Client: What surface of the target does this nanobody cover? The target is a DUF1508 domain-containing protein from Pseudomonadaceae.

Target: MSGWFELKKSSSGTWRVRLKTAEATLLDKGQFDDRAAAEASIALFRENCVHPERYVRRIDSSGKNYFKLRSANRDIITKSHLYDSEPTLDKAIETIMRVGTTQLIKEA

Starting nanobody: QVQLQESGGGLVQAGGSLRLSCAASGNTSSIEEMGWYRQAPGKEREFVAGIDRRGADYADSVKGRFTISRDNAKNTVYLQMNSLKPEDTAVYYCAAELMRRDKLYWGQGTQVTVSS

A model of the two together, with the target as the first chain:
Amino acid sequence: MSGWFELKKSSSGTWRVRLKTAEATLLDKGQFDDRAAAEASIALFRENCVHPERYVRRIDSSGKNYFKLRSANRDIITKSHLYDSEPTLDKAIETIMRVGTTQLIKEA
Amino acid sequence: QVQLQESGGGLVQAGGSLRLSCAASGNTSSIEEMGWYRQAPGKEREFVAGIDRRGADYADSVKGRFTISRDNAKNTVYLQMNSLKPEDTAVYYCAAELMRRDKLYWGQGTQVTVSS
């Protein structure tokens, strides 16, 4: 399984970052002020996503599962979208740990 | 959208105890986690303790000595610091994580100084 980051500039001029595989979009984070900020967020994500202890599993008010990825210093790197179950969340985390260091960046 | 006010810092001898408080106001219903960080002069800010609905966690350097607790009725978290050491000297910052926000919100900090 391979993954890539997708950079996209919106009509408003802000930038969005997605982490994708052929089967799923694993992360979808906007709204960065410029391309450099979006690329910095990718670099920060790559640095942190390989550390299992930096994923904090949460349940939101609707009972859905998500994770928060933290830095070593407990800053918030990103929050995931919602998953219907803990096993589906766990599988997403496993996939991200495998593909999240990808050096592939595609512009959309 | 949330204001945090720390109190309870001061000067204490090594081996002593202090209790820090952090009162939250504003959009407090959106708070998912509260915690404490500290920053010594010339060092990066580091995590100390955090508390959410599932419980508390601690940095390894303070486990067994510090206890975080929360009073939901007062929207206040506490940090009980026992067996203080000179290396615990720092400005202690309260932090809050809000629902649907990707950053932490910070108080102004309270100084803790532990004399040897």
């Amino acid at each position: 399984m391979s993954g890539w980051f997708e950079l996209k500039k919106s009509s408003s001029g802000t930038w969005r970052v997605r982490l994708k595989t052929a089967e799923a979009t694993l992360l979808d984070k906007g709204q960065f002020d410029d391309r450099a900020a979006a690329e910095a967020s990718i670099a920060l994500f790559r640095e942190n996503c390989v550390h299992p202890e930096r994923y904090v599993r949460r349940i939101d008010s609707s009972g859905k599962n998500y994770f928060k990825l933290r830095s070593a210093n407990r800053d918030i790197i990103t929050k995931s979208h919602l998953y219907d179950s803990e096993p589906t969340l766990d599988k997403a985390i496993e996939t991200i740990m495998r593909v999240g260091t990808t050096q592939l960046i595609k512009e959309a | 959208q949330v204001q945090l006010q720390e109190s309870g810092g001061g000067l204490v001898q090594a081996g002593g105890s202090l209790r820090l408080s952090c009162a939250a106001s504003g959009n407090t219903s959106s708070i998912e986690e509260m915690g404490w960080y500290r920053q010594a002069p010339g060092k990066e800010r580091e995590f100390v303790a955090g508390i959410d609905r599932r419980g508390a966690d601690y940095a390894d350097s303070v486990k067994g000595r510090f206890t975080i607790s929360r009073d939901n009725a007062k929207n206040t978290v506490y940090l009980q610091m026992n067996s203080l050491k000179p290396e615990d000297t720092a400005v202690y910052y309260c932090a809050a994580e809000l629902m649907r926000r990707d950053k932490l919100y910070w108080g102004q900090g309270t100084q803790v100084t532990v004399s040897s």

Consultant: It covers strands and adjoining loops rich in arginine and lysine. All structures and binding outcomes here are computed, not measured. Numbering runs sequentially along each chain, without an antibody scheme. Each step edits the best nanobody so far, the template.

Client: The binder's Leu104, in CDR3, rests against target Ile76. Would L104I help or hurt the interaction?

Consultant: Neither, really, by prediction, so the template stays. Isoleucine also meets Ile76, probably serving as a similar-sized hydrophobic partner.

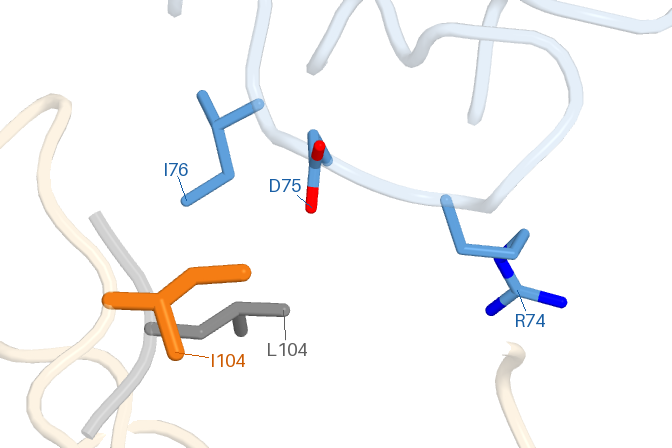
L104I, with the old side chain gray, the new one orange, and target Arg74, Asp75 and Ile76 blue. Only one of the repeated predictions is pictured each time, with dashes for its possible hydrogen bonds; a bond that most other predictions lack is treated as absent in the text.

Client: Glu97 in CDR3 forms salt bridges with target Arg58, Lys68 and Lys79. Is binding worse or better with E97Q?

Consultant: Much worse, as modelled, and no reliable pose emerges. Glutamine has a similar shape but no charge, which this basic cluster apparently needs.

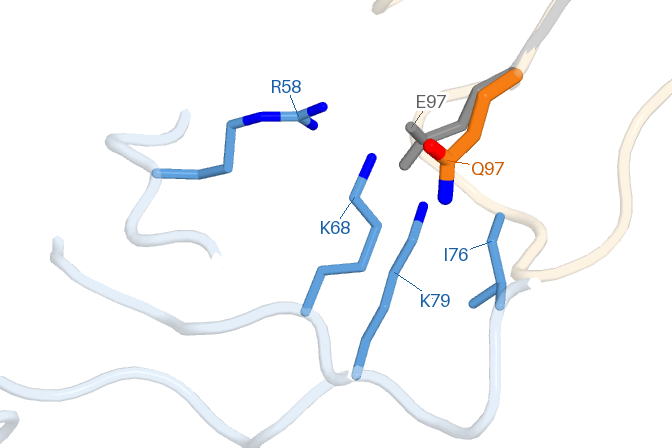
E97Q overlaid on the template's pose, with target Arg58, Lys68 and Lys79.

Client: Glu32 in CDR1 pairs with target Arg58 and hydrogen-bonds to Tyr66. Could you help me understand how E32D affects recognition?

Consultant: Predicted recognition suffers, and the binder's placement becomes uncertain. Aspartate keeps the charge but may lack the reach.

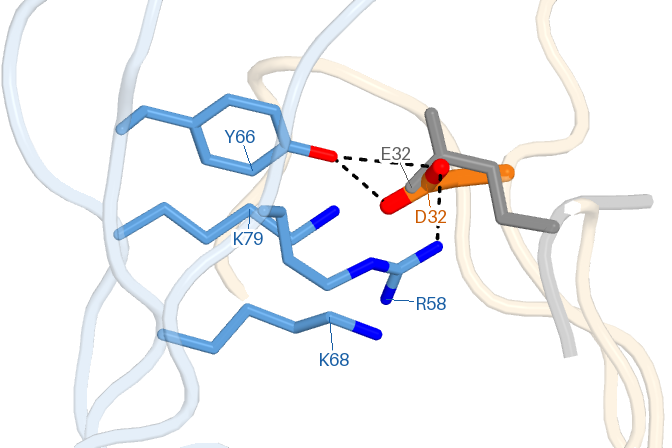
E32D with target Arg58 and Tyr66.

Client: Asp102 in CDR3 makes a salt bridge to target Lys29. Does binding survive D102M intact?

Consultant: No, it is predicted to weaken sharply, with no dependable pose. Losing the charge opposite Lys29 is the likely cause.

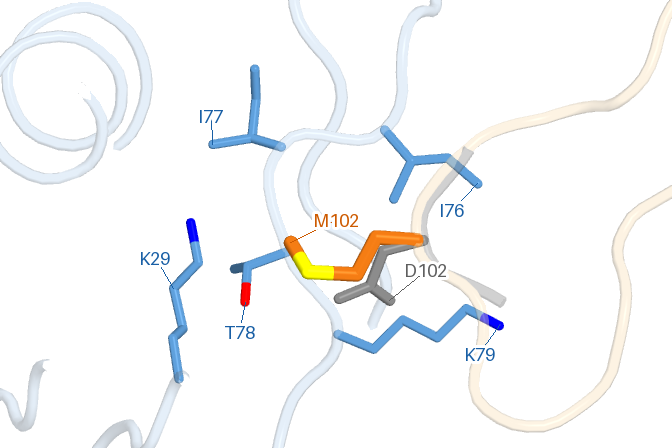
D102M with target Lys29, Thr78 and Lys79.

Client: Arg54 in CDR2 hydrogen-bonds to the backbone of target Arg57. Would R54K help or hurt?

Consultant: It helps in the prediction, and R54K enters the template. Lysine keeps the positive charge and the same backbone bond, so the contacts don't explain the gain.

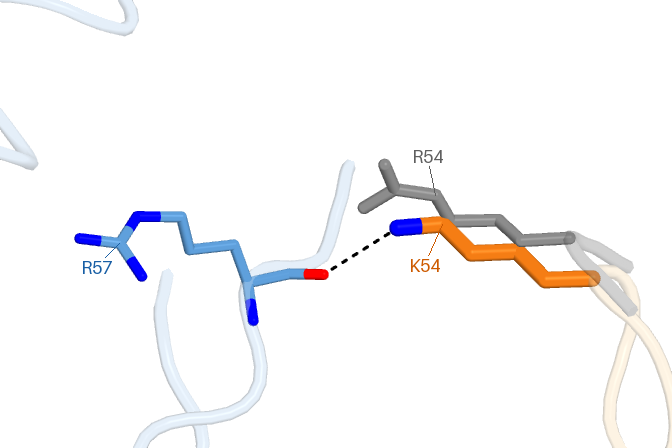
R54K with target Arg57.

Client: Back to the binder's Asp102, paired with target Lys29. Is binding worse or better with D102E?

Consultant: Better, as computed, so D102E joins R54K in the template. Glutamate keeps the salt bridge, lies against target Thr78 and Lys79, and hydrogen-bonds to Thr78 and the Lys79 backbone. Its extra methylene probably brings these within reach.

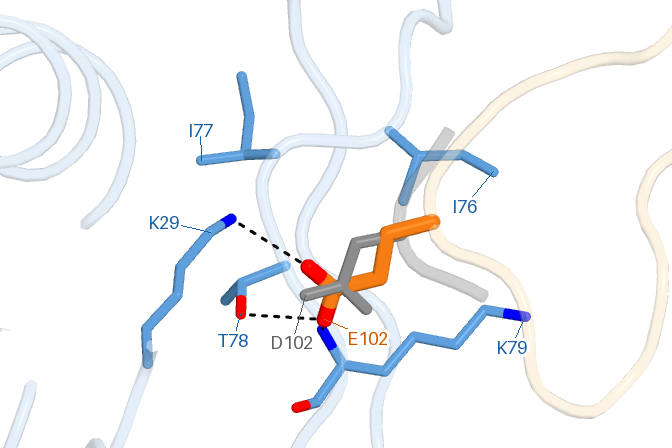
D102E with target Lys29, Thr78 and Lys79.

Client: Asp52 in CDR2 forms a salt bridge with target Arg58. What does D52G do to recognition?

Consultant: Predicted recognition suffers badly. Glycine makes no lasting contact, and the binder's Glu32 and Glu97 also lose their bridges to Arg58, although Glu32 gains one to target Lys79. Asp52 may hold Arg58 where the other acids can share it.

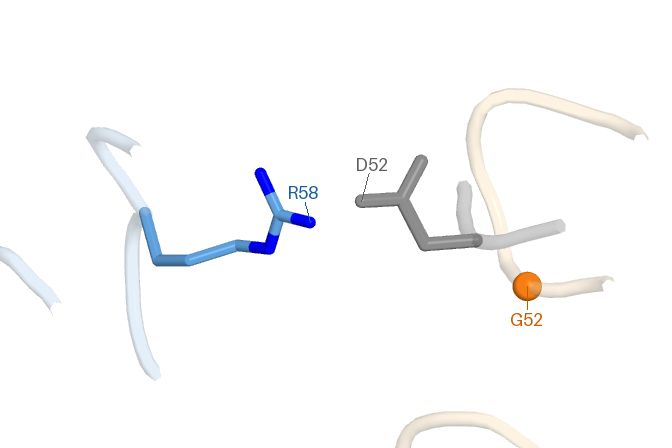
D52G with target Arg58.

Client: The template's Glu102 touches target Lys29, Thr78 and Lys79. Does binding survive E102M?

Consultant: No, modelled binding weakens greatly, and no pose can be trusted. Methionine offers length without a carboxylate, which suggests that length alone is not enough.

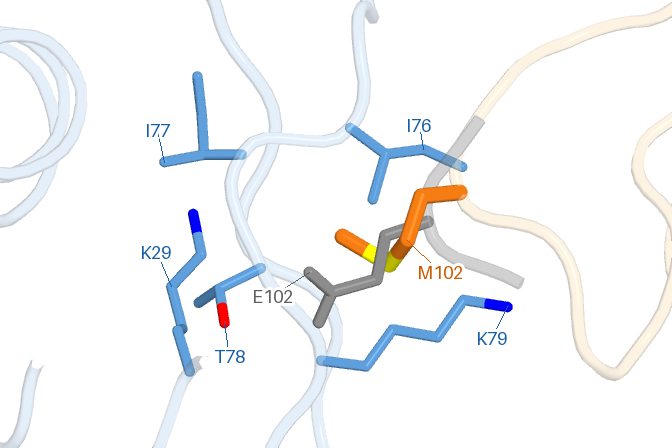
E102M with target Lys29, Thr78 and Lys79.

Client: Arg53 in CDR2 has no consistent target contact. Would R53W help or hurt?

Consultant: It is predicted to hurt a lot. Tryptophan only grazes target Arg58. Its bulk might disturb the loop beside the binder's Asp52, but the contacts give no clear explanation.

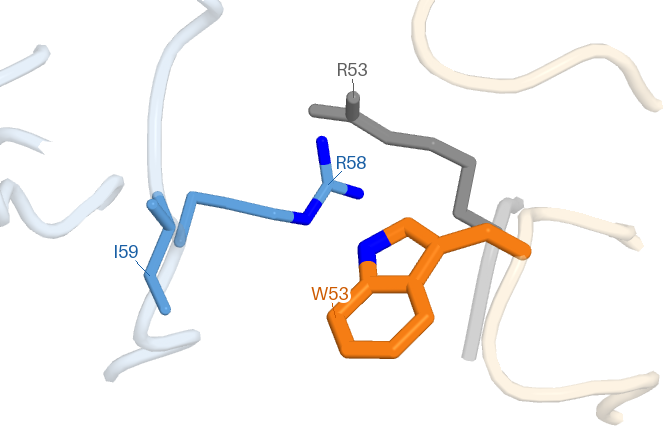
R53W with target Arg58 and Ile59.

Client: The binder's Leu104 still sits against target Ile76. Is binding worse or better with L104F?

Consultant: Far worse, by prediction, with no convincing pose. The rigid aromatic ring may not fit a space that accepts leucine or isoleucine.

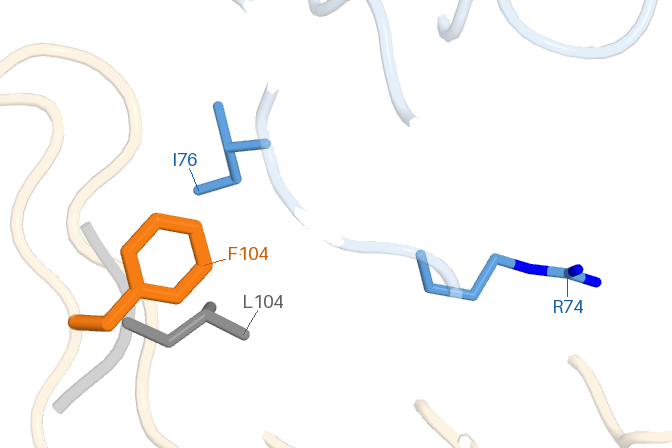
L104F overlaid on the template's pose, with target Arg74 and Ile76.

Client: The binder's Arg53 has no regular partner on the target. I wonder how reversing its charge with R53E affects recognition.

Consultant: Predicted recognition looks essentially the same, and the template keeps arginine. Glutamate finds no stable partner either. This position seems to accept flexible polar side chains of either charge, though not tryptophan.

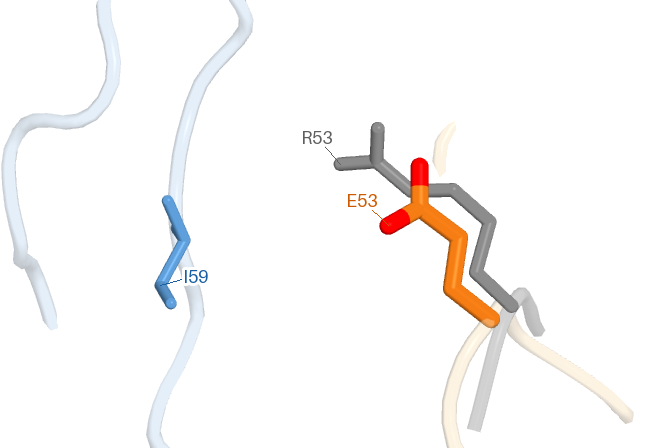
R53E with target Ile59.

Client: The template's Lys54 bonds to the backbone of target Arg57. Does binding survive K54L intact?

Consultant: No, it is expected to weaken severely. Leucine's side chain cannot donate that hydrogen bond and loses touch. The binder's Glu32 and Glu97 also lose their bridges to target Arg58, and its Asp57 loses one to target Arg70. The backbone bond may therefore help seat the wider interface.

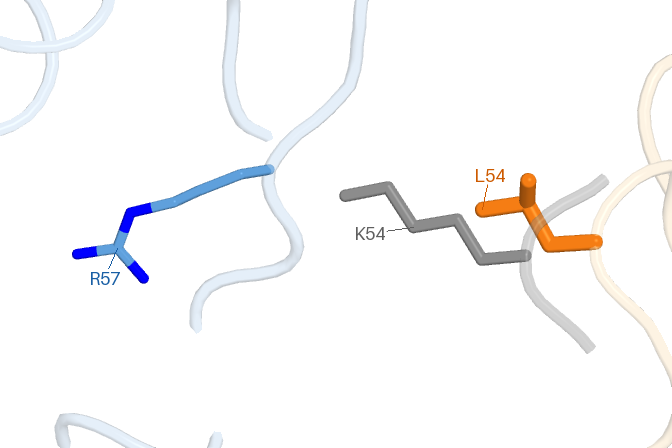
K54L with target Arg57.

Client: The binder's Glu102 bridges to target Lys29 and bonds to Thr78 and the Lys79 backbone. Would E102Q help or hurt?

Consultant: It hurts greatly in the model. Glutamine keeps the contacts with Lys79 but loses those with Lys29 and Thr78. Since the shape hardly changes, this step points to the charge.

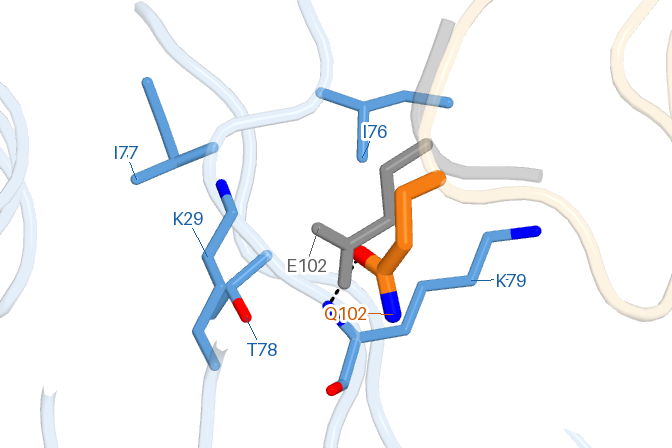
E102Q with target Lys29, Thr78 and Lys79.

Client: In the current template, Glu32 pairs with target Arg58. Is binding worse or better with E32D on this background?

Consultant: Much worse, as predicted, again without a settled pose. Losses on both backgrounds suggest that this position needs glutamate's length.

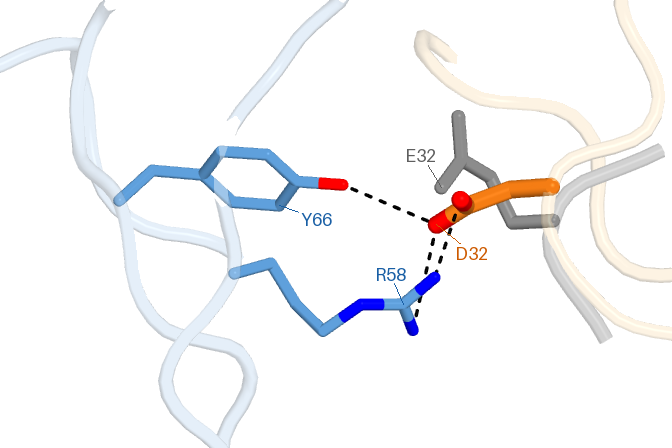
E32D with target Arg58 and Tyr66.

Client: What about L104P, where the binder's leucine meets target Ile76? How does recognition fare?

Consultant: Computed recognition suffers heavily, and the binder has no clear placement. Proline restricts the backbone and lacks an amide hydrogen, so it may distort the end of CDR3.

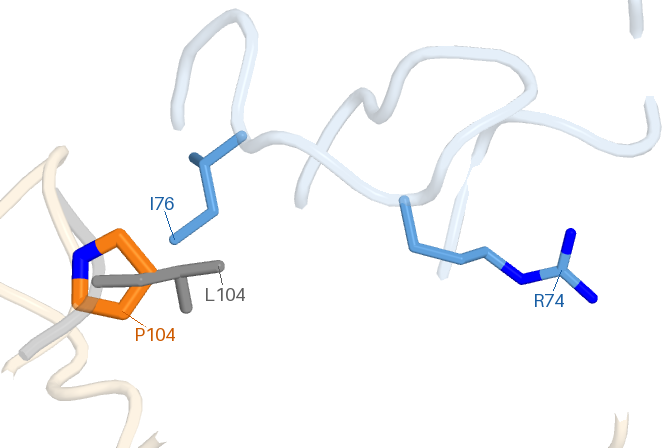
L104P overlaid on the template's pose, with target Arg74 and Ile76.

Client: Met99 in CDR3 just brushes target Lys79. Does binding survive M99W intact?

Consultant: No, predicted binding falls steeply. Tryptophan lies against target Asp60 and Tyr66, while the binder's framework Phe47 loses its packing against target Asn73. The large ring may shift the binder, so new contacts need not mean a better fit.

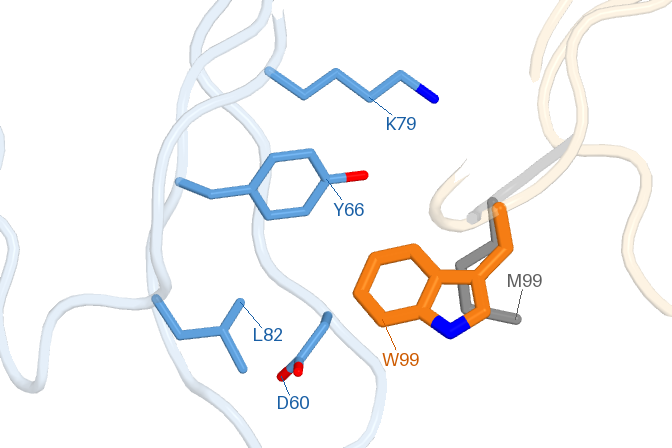
M99W with target Asp60, Tyr66 and Lys79.

Client: The binder's Glu97 bridges to target Arg58, Lys68 and Lys79, and presses against Ile76 and those lysines. Would E97D help or hurt?

Consultant: It helps, by prediction, and E97D enters the template. Aspartate keeps the salt bridges but gives up the packing. Elsewhere, the binder's Glu32 now leans on Arg58, and its Glu102 loses the hydrogen bond to target Thr78. A shorter acid may sit more neatly in the basic cluster, though the contacts don't settle that.

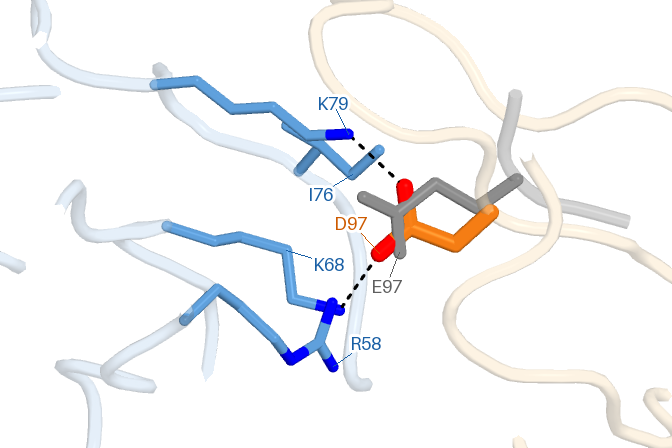
E97D with target Arg58, Lys68, Ile76 and Lys79.

Client: Which design comes out best overall?

Consultant: The one carrying R54K+E97D+D102E. It is predicted to bind far better than the start, with a confidently modelled interface.

Final nanobody: QVQLQESGGGLVQAGGSLRLSCAASGNTSSIEEMGWYRQAPGKEREFVAGIDRKGADYADSVKGRFTISRDNAKNTVYLQMNSLKPEDTAVYYCAADLMRREKLYWGQGTQVTVSS

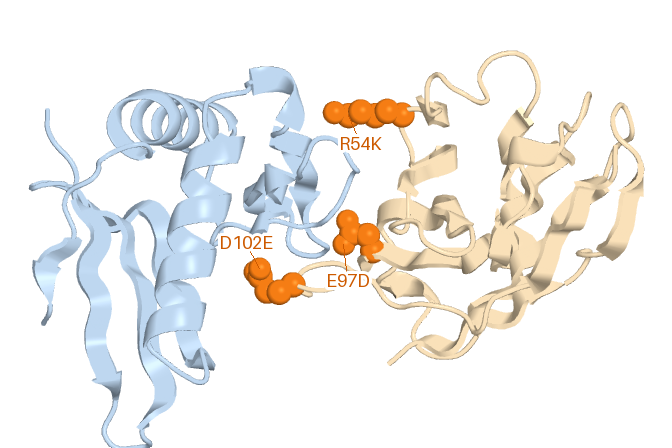
The final complex, with the target pale blue, the binder pale orange, and side chains that differ from the start as orange spheres.

Client: So what does this target want from a binder?

Consultant: The predictions favor acids of suitable length facing its basic residues. The binder's Glu32, Glu33, Asp52 and Asp97 surround target Arg58, with Asp97 also reaching Lys68 and Lys79, while binder Glu102 pairs with target Lys29. Glutamate is preferred at 32 and 102, and aspartate at 97.

They also favor a hydrogen-bond donor at binder position 54, lysine ahead of arginine, and leucine or isoleucine at 104 against target Ile76. The binder's Tyr37, Arg45, Phe47 and Asp57 hold the target loop at Asn73 and Arg74, though no step tests them.

They argue against removing the charge at binder positions 52, 97 or 102, shortening 32, or putting leucine at 54, tryptophan at 53 or 99, or phenylalanine or proline at 104.